# Side-chain recognition between a minibinder and tubulin-specific chaperone A

The starting design was a helical minibinder of 93 residues that laid its second and third helices against the helical surface of its target, tubulin-specific chaperone A. All structures and binding outcomes described here were predicted by computation, and none came from an assay.

Target sequence: MPPPSQLAIATGAVTRLLKEEASYHKELADQEAEVKKLEDSIRNGGGDGDDNAEFMLKQNKTAVEQTKAVFGPLKDRIAAAVTKLEDQISLAEEAGGSEDLQNAKDVLGQARAKA

Starting binder sequence: SIEEMIKIVEEAAEELRKNQTDDNKFETKQAIRKLVKLIMHGISHFSDDYKEVIEKLHEIFAKLFVADDPSEVLKELMETLERAKEVLERDSQ

Modelled complex:
Amino acid sequence: MPPPSQLAIATGAVTRLLKEEASYHKELADQEAEVKKLEDSIRNGGGDGDDNAEFMLKQNKTAVEQTKAVFGPLKDRIAAAVTKLEDQISLAEEAGGSEDLQNAKDVLGQARAKA
Amino acid sequence: SIEEMIKIVEEAAEELRKNQTDDNKFETKQAIRKLVKLIMHGISHFSDDYKEVIEKLHEIFAKLFVADDPSEVLKELMETLERAKEVLERDSQ
Repeated sequence: MPPPSQLAIATGAVTRLLKEEASYHKELADQEAEVKKLEDSIRNGGGDGDDNAEFMLKQNKTAVEQTKAVFGPLKDRIAAAVTKLEDQISLAEEAGGSEDLQNAKDVLGQARAKA
Repeated sequence: SIEEMIKIVEEAAEELRKNQTDDNKFETKQAIRKLVKLIMHGISHFSDDYKEVIEKLHEIFAKLFVADDPSEVLKELMETLERAKEVLERDSQ
């Protein structure tokens, strides 16, 4: 099996980062939902002597902040990977095309739509 | 069990040693993040003695988001799981 082309490598890098971003958005939504459930439970009648609920709320709020902090660096990584993909697409077009060219353009479109 | 989880992390670290492609790093990070999440949920209903372990697991989970190469973070995870095992054994006395 021949080694993947630079075009395929650049395409895969963007694809992986977009999957990571989607998974982090889902994780954040799940974390925020759990924080809301814990807050409602504590406020509505569970506050007396349940130190584990307060500990769990603190841990989940910390997790929310940690997940939010990922998006800035991830956006930078995606931007860099998109730039490399754009360069490799241009090189492939100048070389008369490539079997990987359509997939690469599809992935570029996906990345730009999310930007 | 914690012993099974340590073995899974060891196997993941060894697989990375053999084959450090971007695909292997990505898949390893995703699998280990899922494992860490399961561990944190499983422990969170136990004693106060696990609070330090839970805090460390949250730090490891965050490091797995940003790590290009998860190998060092996997070492931290194995160490943290060994400490969790020690705490569990003490609390079972």

On binder helix 2, Asp22 and Asp23 formed salt bridges with target Arg16, Lys29 with target Glu20, and Lys37 with target Glu27. Phe26 lay across target Arg16, Lys19 and Glu20, and Arg33 rested on target Tyr24. Helix 3 ran from target Phe55, met by binder Lys51 and Ile54, to target Tyr24, Thr67 and Val70, met by binder Phe65. Each variant was made from the best design so far, and its edits were carried forward only if it came out ahead.

## 1. Valine in place of Arg33

Binder Arg33 leaned on the ring of target Tyr24. With valine there, predicted binding was about the same. Val33 had no steady partner, and binder Lys29 lost its salt bridge, but binder Gln30 gained a hydrogen bond to target Ser23. In this pose the arginine appeared dispensable.

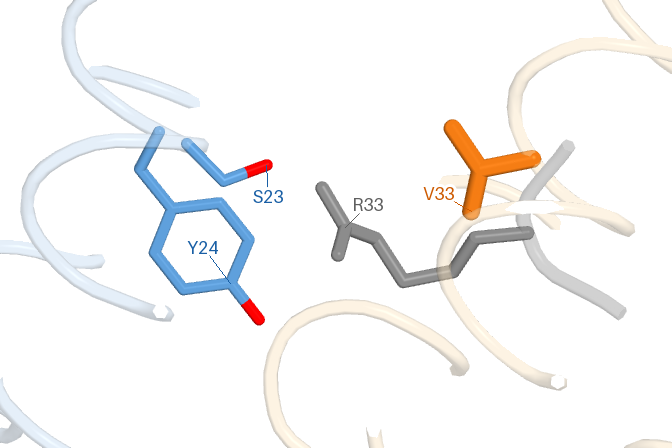
Valine in place of Arg33 near target Ser23 and Tyr24, with the old side chain gray, the new one orange and target residues blue. Each close-up shows one of several predicted models, with close polar atoms joined by dashes; the text follows the consensus of the predictions, so the two can differ.

## 2. Tryptophan in place of Lys51

Lys51, on binder helix 3, lay against target Phe55. The tryptophan variant came out level in the prediction. Its ring spread over target Asn52, Phe55, Met56 and Gln59, but the binder shifted and its Phe26 and Ile54 lost contacts, which may have cancelled the gain.

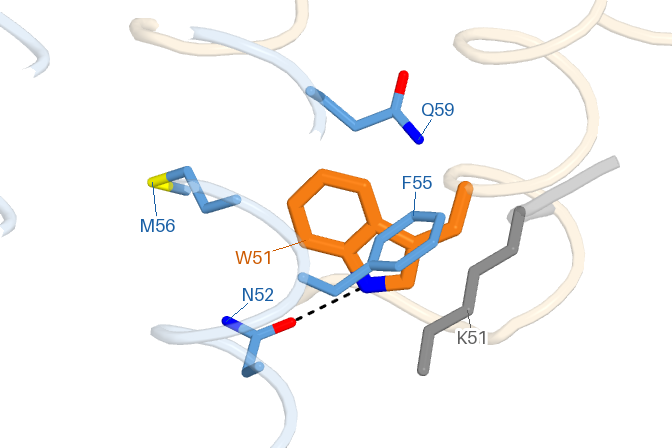
Tryptophan in place of Lys51, with target Asn52, Phe55, Met56 and Gln59.

## 3. Glutamate in place of Lys51

This edit reversed the charge of the same residue beside target Phe55. The variant was predicted to bind worse, and it could not be placed reliably on the target. Repulsion from the target's nearby Asp51 is a plausible cause, since neither lysine nor tryptophan would incur it.

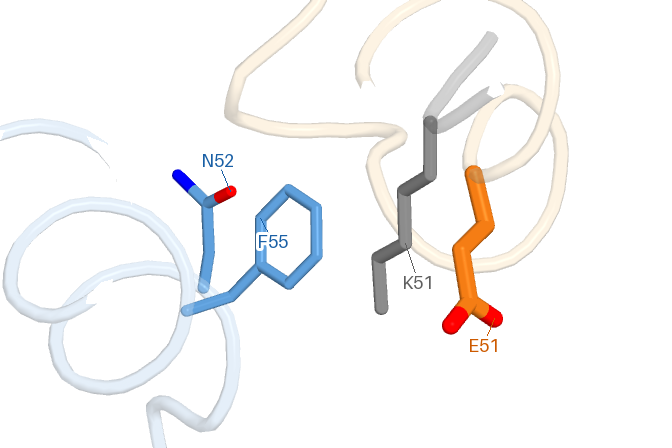
Glutamate in place of Lys51, with target Asn52 and Phe55.

## 4. Alanine in place of Arg33, leucine in place of Asp48

Binder Arg33 touched target Tyr24, whereas Asp48, on helix 3, had no steady partner. Together the edits were expected to reduce affinity. No dependable pose emerged, so contacts could not explain the loss or assign it to either edit.

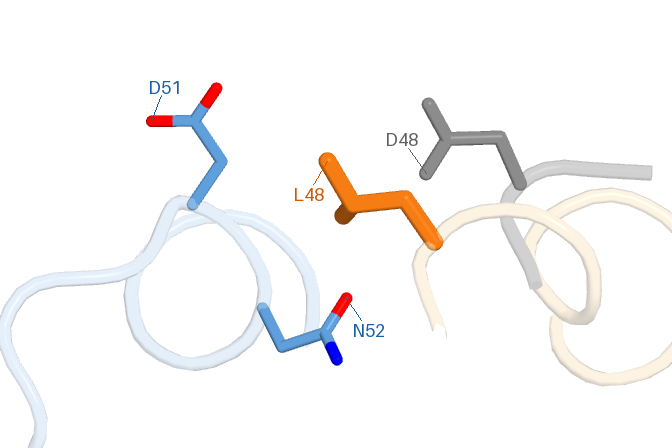
Leucine in place of Asp48, with target Asp51 and Asn52.

## 5. Tryptophan in place of Lys51, histidine in place of Ala62

On binder helix 3, Lys51 met target Phe55 and Ala62 met target Gln66. Replacing both left expected affinity essentially unchanged. Trp51 covered target Phe55 and Gln59, while His62 only grazed Gln66. The pose moved, and binder Asp22 traded target Arg16 for Arg77, apparently without net benefit.

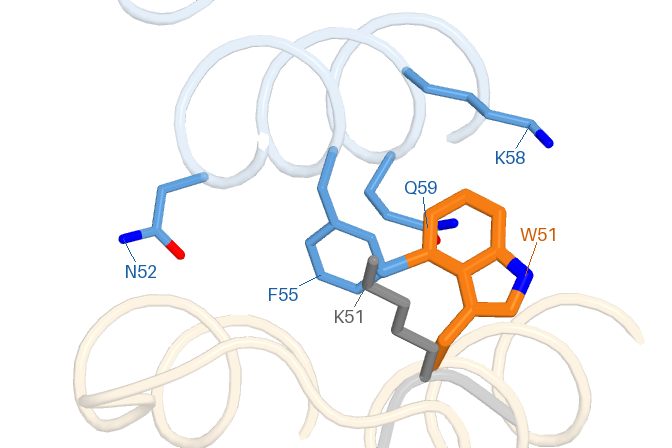
Tryptophan in place of Lys51, with target Asn52, Phe55, Lys58 and Gln59.

## 6. Threonine in place of Asp48

Binder Asp48, which made no lasting target contact, was now edited alone. The variant came out neither ahead nor behind in the prediction. Thr48 also lacked a partner. The binder shifted, taking its Phe26 from target Arg16 and Lys19 to Ser23 and Tyr24, which suggested that it could sit in several comparable ways.

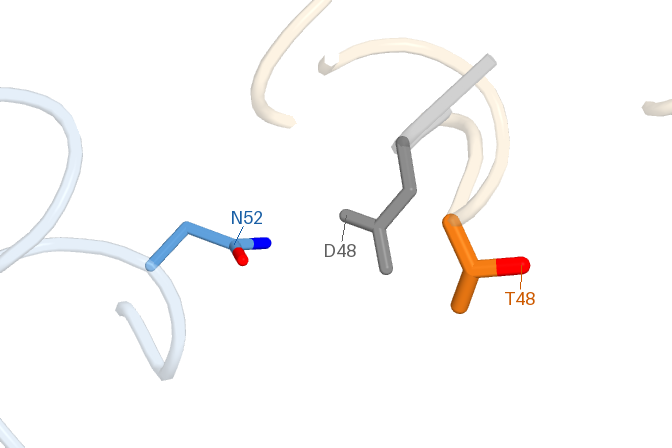
Threonine in place of Asp48, with target Asn52.

## 7. Tryptophan in place of Phe61

Phe61, on binder helix 3, rested against target Glu27. Tryptophan was expected to enhance affinity greatly, and this variant became the best design so far.

Trp61 lay against target Tyr24 and Gln66, and the pose shifted. Binder Asp22 exchanged target Arg16 for Arg77, while binder Phe26 left target Arg16 and Lys19 and reached Ser23. Similar movements had occurred earlier without benefit, so the likelier source of the gain was the larger ring's fit against an aromatic side chain and a flat amide.

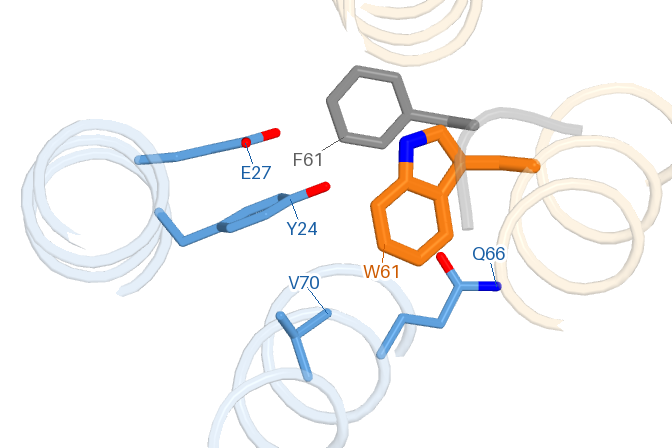
Tryptophan in place of Phe61, with target Tyr24, Glu27, Gln66 and Val70.

## 8. Methionine in place of Phe46

In the new pose, Phe46, in the loop between binder helices 2 and 3, touched target Asn52, Phe55 and Met56. Methionine made no appreciable difference to predicted binding. It retained only Phe55, while binder His58 gained a hydrogen bond to target Gln59. A flexible nonpolar side chain seemed an adequate substitute for the ring.

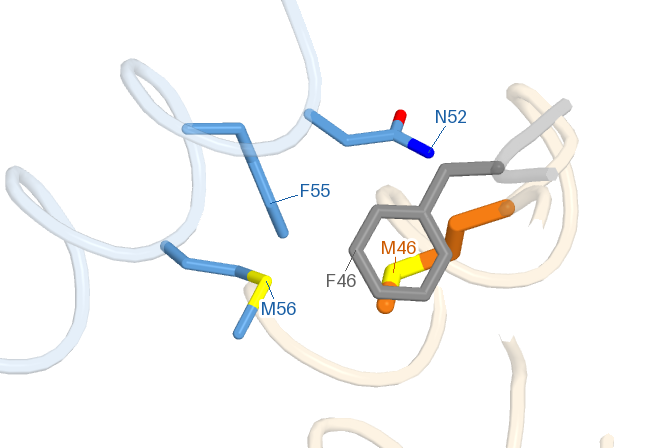
Methionine in place of Phe46, with target Asn52, Phe55 and Met56.

## 9. Phenylalanine in place of Gln30

Gln30, on binder helix 2, made glancing contact with target Ser23, Tyr24 and Glu27. The variant came out far behind in the prediction. Phe30 settled on target Lys19 and Ser23, while binder Phe26 lost Ser23 and binder Met40 lost target Gln59. The rigid ring probably crowded a polar spot and disturbed packing elsewhere.

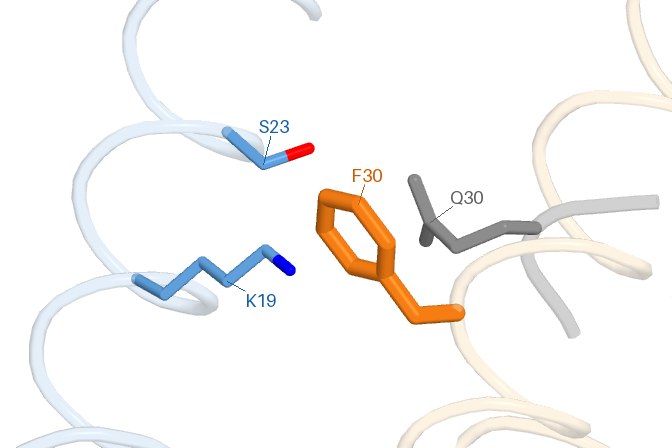
Phenylalanine in place of Gln30 near target Lys19 and Ser23, with the old binder laid onto the new pose.

## 10. Leucine in place of Arg33

With Trp61 present, binder Arg33 formed a salt bridge with target Glu27 and hydrogen bonds to target Gln66 and Thr67. Leucine was expected to reduce affinity. It still touched Glu27 but could make none of those polar bonds, and a salt bridge from binder Lys37 to Glu27 evidently did not compensate. The arginine, replaceable in the starting pose, seemed to matter once it had polar partners.

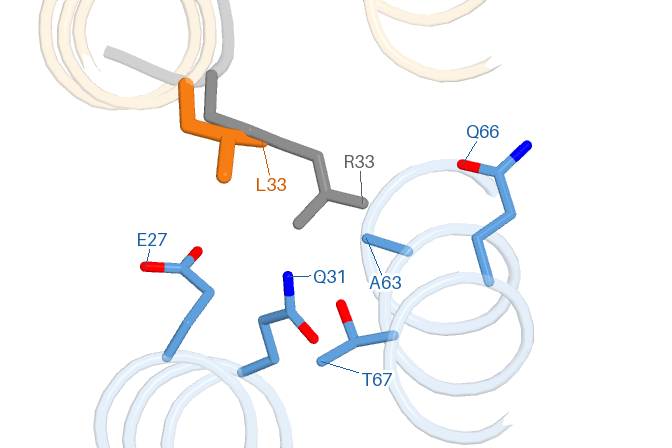
Leucine in place of Arg33, with target Glu27, Gln31, Ala63, Gln66 and Thr67.

## 11. Leucine in place of His41

His41, late in binder helix 2, was hydrogen-bonded to target Glu34. The leucine variant was predicted to bind far worse, and its position on the target was uncertain. A purely nonpolar group may have been a poor neighbour for the carboxylate, screening it from water while offering no bond in return.

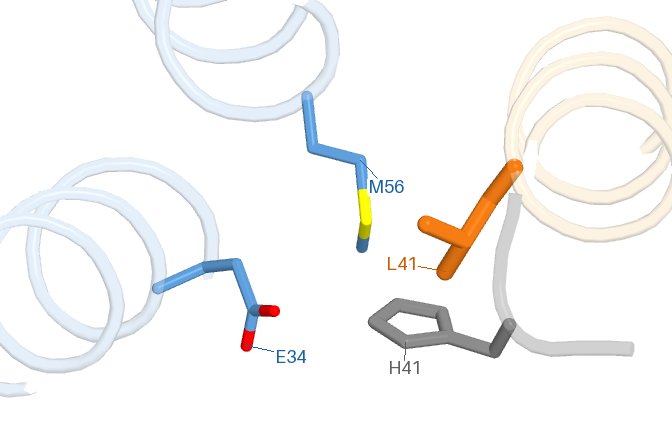
Leucine in place of His41 near target Glu34 and Met56, with the variant laid onto the earlier design's pose.

## 12. Asparagine in place of Phe46, leucine in place of Trp61

Binder Phe46 covered target Asn52, Phe55 and Met56, and Trp61 met target Tyr24 and Gln66. Replacing both rings put the variant far behind in the prediction. Asn46 hydrogen-bonded to Asn52, Leu61 merely brushed Gln66, and binder Lys29 and Arg33 lost hydrogen bonds to Tyr24 and Gln66, respectively. Reduced packing was the likely cause, although the share of each edit could not be separated.

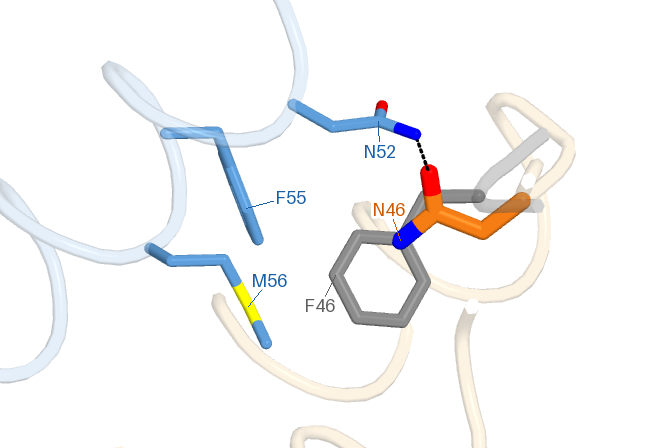
Asparagine in place of Phe46, with target Asn52, Phe55 and Met56.

## 13. Arginine in place of His41, asparagine in place of Ala62

Binder His41 bonded to target Glu34, while Ala62 lightly touched target Gln66. Predicted affinity held steady after the paired edits. Arg41 and Asn62 made only faint contact with those same partners, and binder Phe46 and His58 gained hydrogen bonds. Set beside the leucine variant, this suggested that polarity at position 41 mattered more than the particular bond.

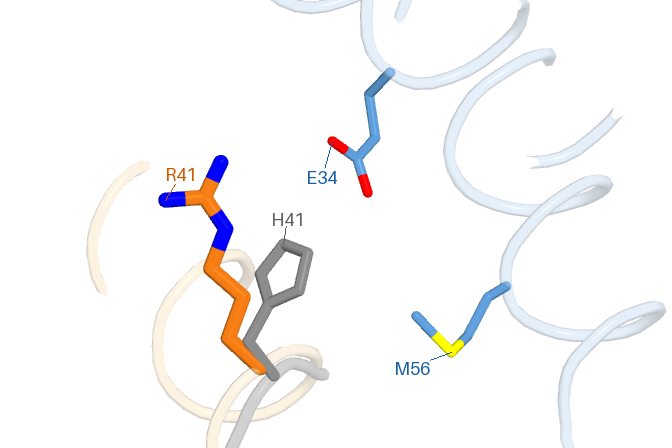
Arginine in place of His41, with target Glu34 and Met56.

## 14. Histidine in place of Asp22

Asp22, early in binder helix 2, formed a salt bridge with target Arg77. The histidine variant came out ahead in the prediction and became the best design so far.

His22 lay against Arg77 and hydrogen-bonded to both it and target Glu20. Elsewhere, binder Phe65 reached target Ala69, and Phe26 left target Ser23. Histidine can both donate and accept hydrogen bonds, which probably suited this patch of opposite charges better than a carboxylate did.

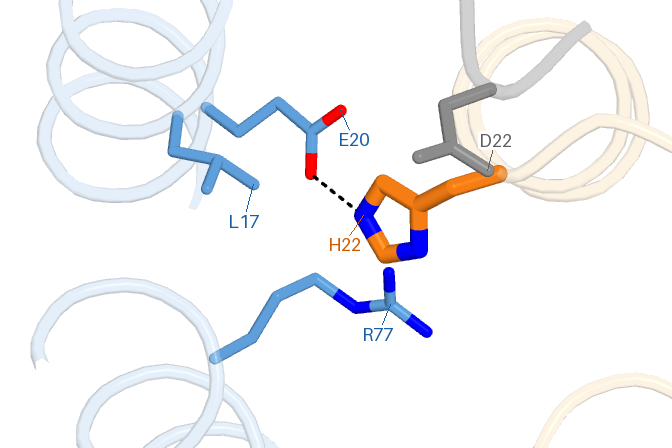
Histidine in place of Asp22, with target Leu17, Glu20 and Arg77.

## 15. Aspartate in place of Ser44

Ser44, in the binder loop, used its backbone to hydrogen-bond to target Asn52. Aspartate was predicted to bind about equally well. The bond persisted, as might be expected of a contact that did not involve the side chain.

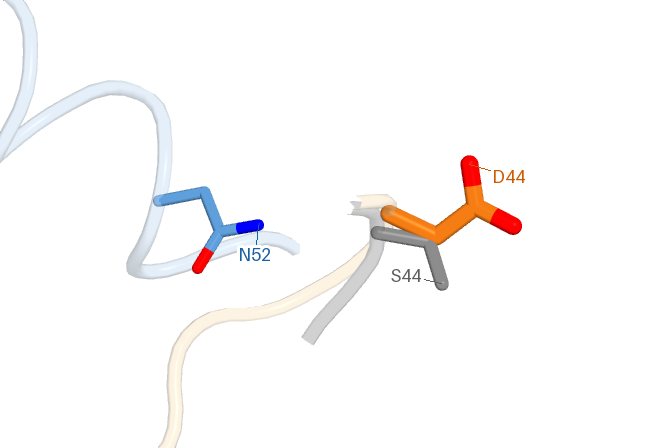
Aspartate in place of Ser44, with target Asn52.

## 16. Arginine in place of Phe26, isoleucine in place of Met40

On binder helix 2, Phe26 lay over target Glu20 and Tyr24, and Met40 over target Met56 and Gln59. The edits were expected to reduce affinity sharply. No trustworthy pose remained to show why. Losing the aromatic face, substituting a shorter branched chain for methionine, or both could have been responsible.

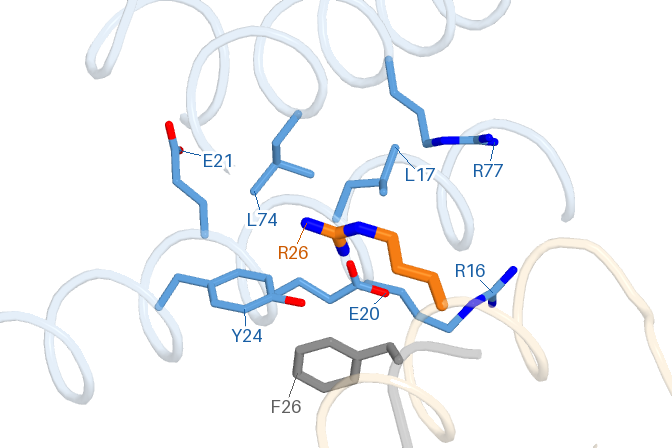
Arginine in place of Phe26 near target Arg16, Glu20, Tyr24 and Arg77, with the variant laid onto the earlier design's pose.

## 17. Leucine in place of Lys29, glutamine in place of His58

Binder Lys29 hydrogen-bonded to target Tyr24. His58, on helix 3, touched and bonded to target Gln59, and its backbone bonded to target Gln66. The variant was predicted to bind better, and both edits were carried forward.

Leu29 only skimmed Tyr24, whereas Gln58 preserved the histidine's hydrogen bonds and also reached the backbone of Gln59. Binder Glu55 gained a salt bridge with target Lys58, and Phe65 exchanged target Ala69 for Pro73. The flexible amide may have fitted better, or removing the lysine's charge may have helped; neither edit was tested alone.

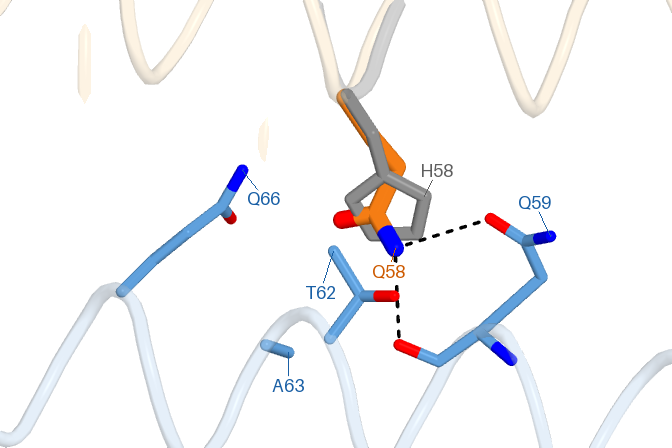
Glutamine in place of His58, with target Gln59, Thr62, Ala63 and Gln66.

## 18. Phenylalanine in place of Ile54, lysine in place of Gln58

Binder Ile54 sat against target Phe55 and Gln59, a helical turn from Gln58 and its bonds to target Gln59 and Gln66. In the prediction this variant fell far behind, with no well-defined pose. Crowding by the ring or repulsion between the new lysine and target Lys58 were possible causes, but no contacts were available to confirm either.

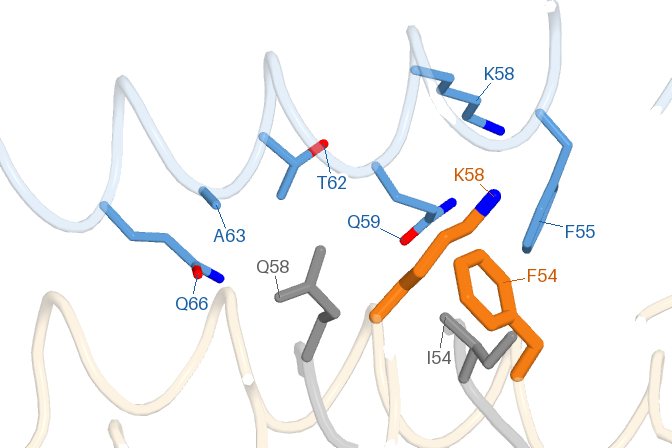
Phenylalanine in place of Ile54 and lysine in place of Gln58 near target Phe55, Lys58, Gln59 and Gln66, with the variant laid onto the earlier design's pose.

## The best design and what the target favored

Variant 17 was the best overall and was predicted to bind far better than the start. It carried histidine in place of Asp22, leucine in place of Lys29, glutamine in place of His58 and tryptophan in place of Phe61, and its interface was modelled with confidence.

Final binder sequence: SIEEMIKIVEEAAEELRKNQTHDNKFETLQAIRKLVKLIMHGISHFSDDYKEVIEKLQEIWAKLFVADDPSEVLKELMETLERAKEVLERDSQ

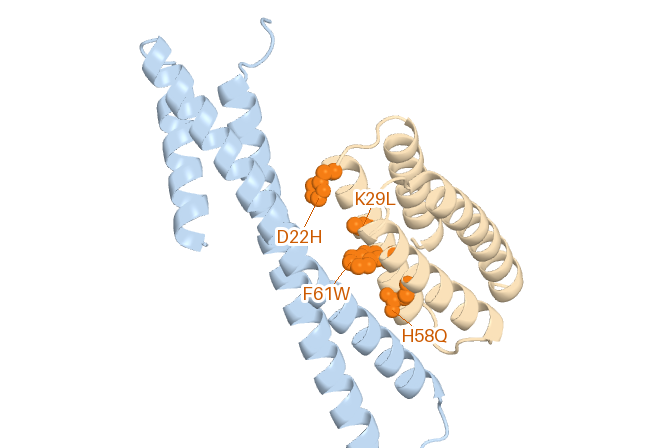
The whole final complex, with the target pale blue, the binder pale orange and the side chains that differ from the start as orange spheres.

The predictions favored a binder that combined nonpolar packing with well-matched polar groups. The clearest preference was for tryptophan at binder position 61, against target Gln66. Binder Phe26 covered target Glu20 and Tyr24, and Phe65 covered target Val70 and Pro73. At the other end, binder Met40, Phe46 and Ile54 surrounded target Phe55, Met56 and Gln59, with methionine tolerated at position 46.

Among the binder's polar positions, the predictions favored histidine at 22 between target Glu20 and Arg77, arginine at 33 facing target Glu27, Gln66 and Thr67, and a polar or basic residue at 41 near target Glu34. Glutamine at 58, bonded to target Gln59, was favored together with leucine at 29.

The single edits to avoid, as modelled, were phenylalanine at binder position 30, glutamate at 51, and leucine at 33 or 41. Paired edits at 33 and 48, 46 and 61, 26 and 40, and 54 and 58 were also disfavored. A broader contact, as with tryptophan at 51, brought no predicted advantage when packing elsewhere was lost.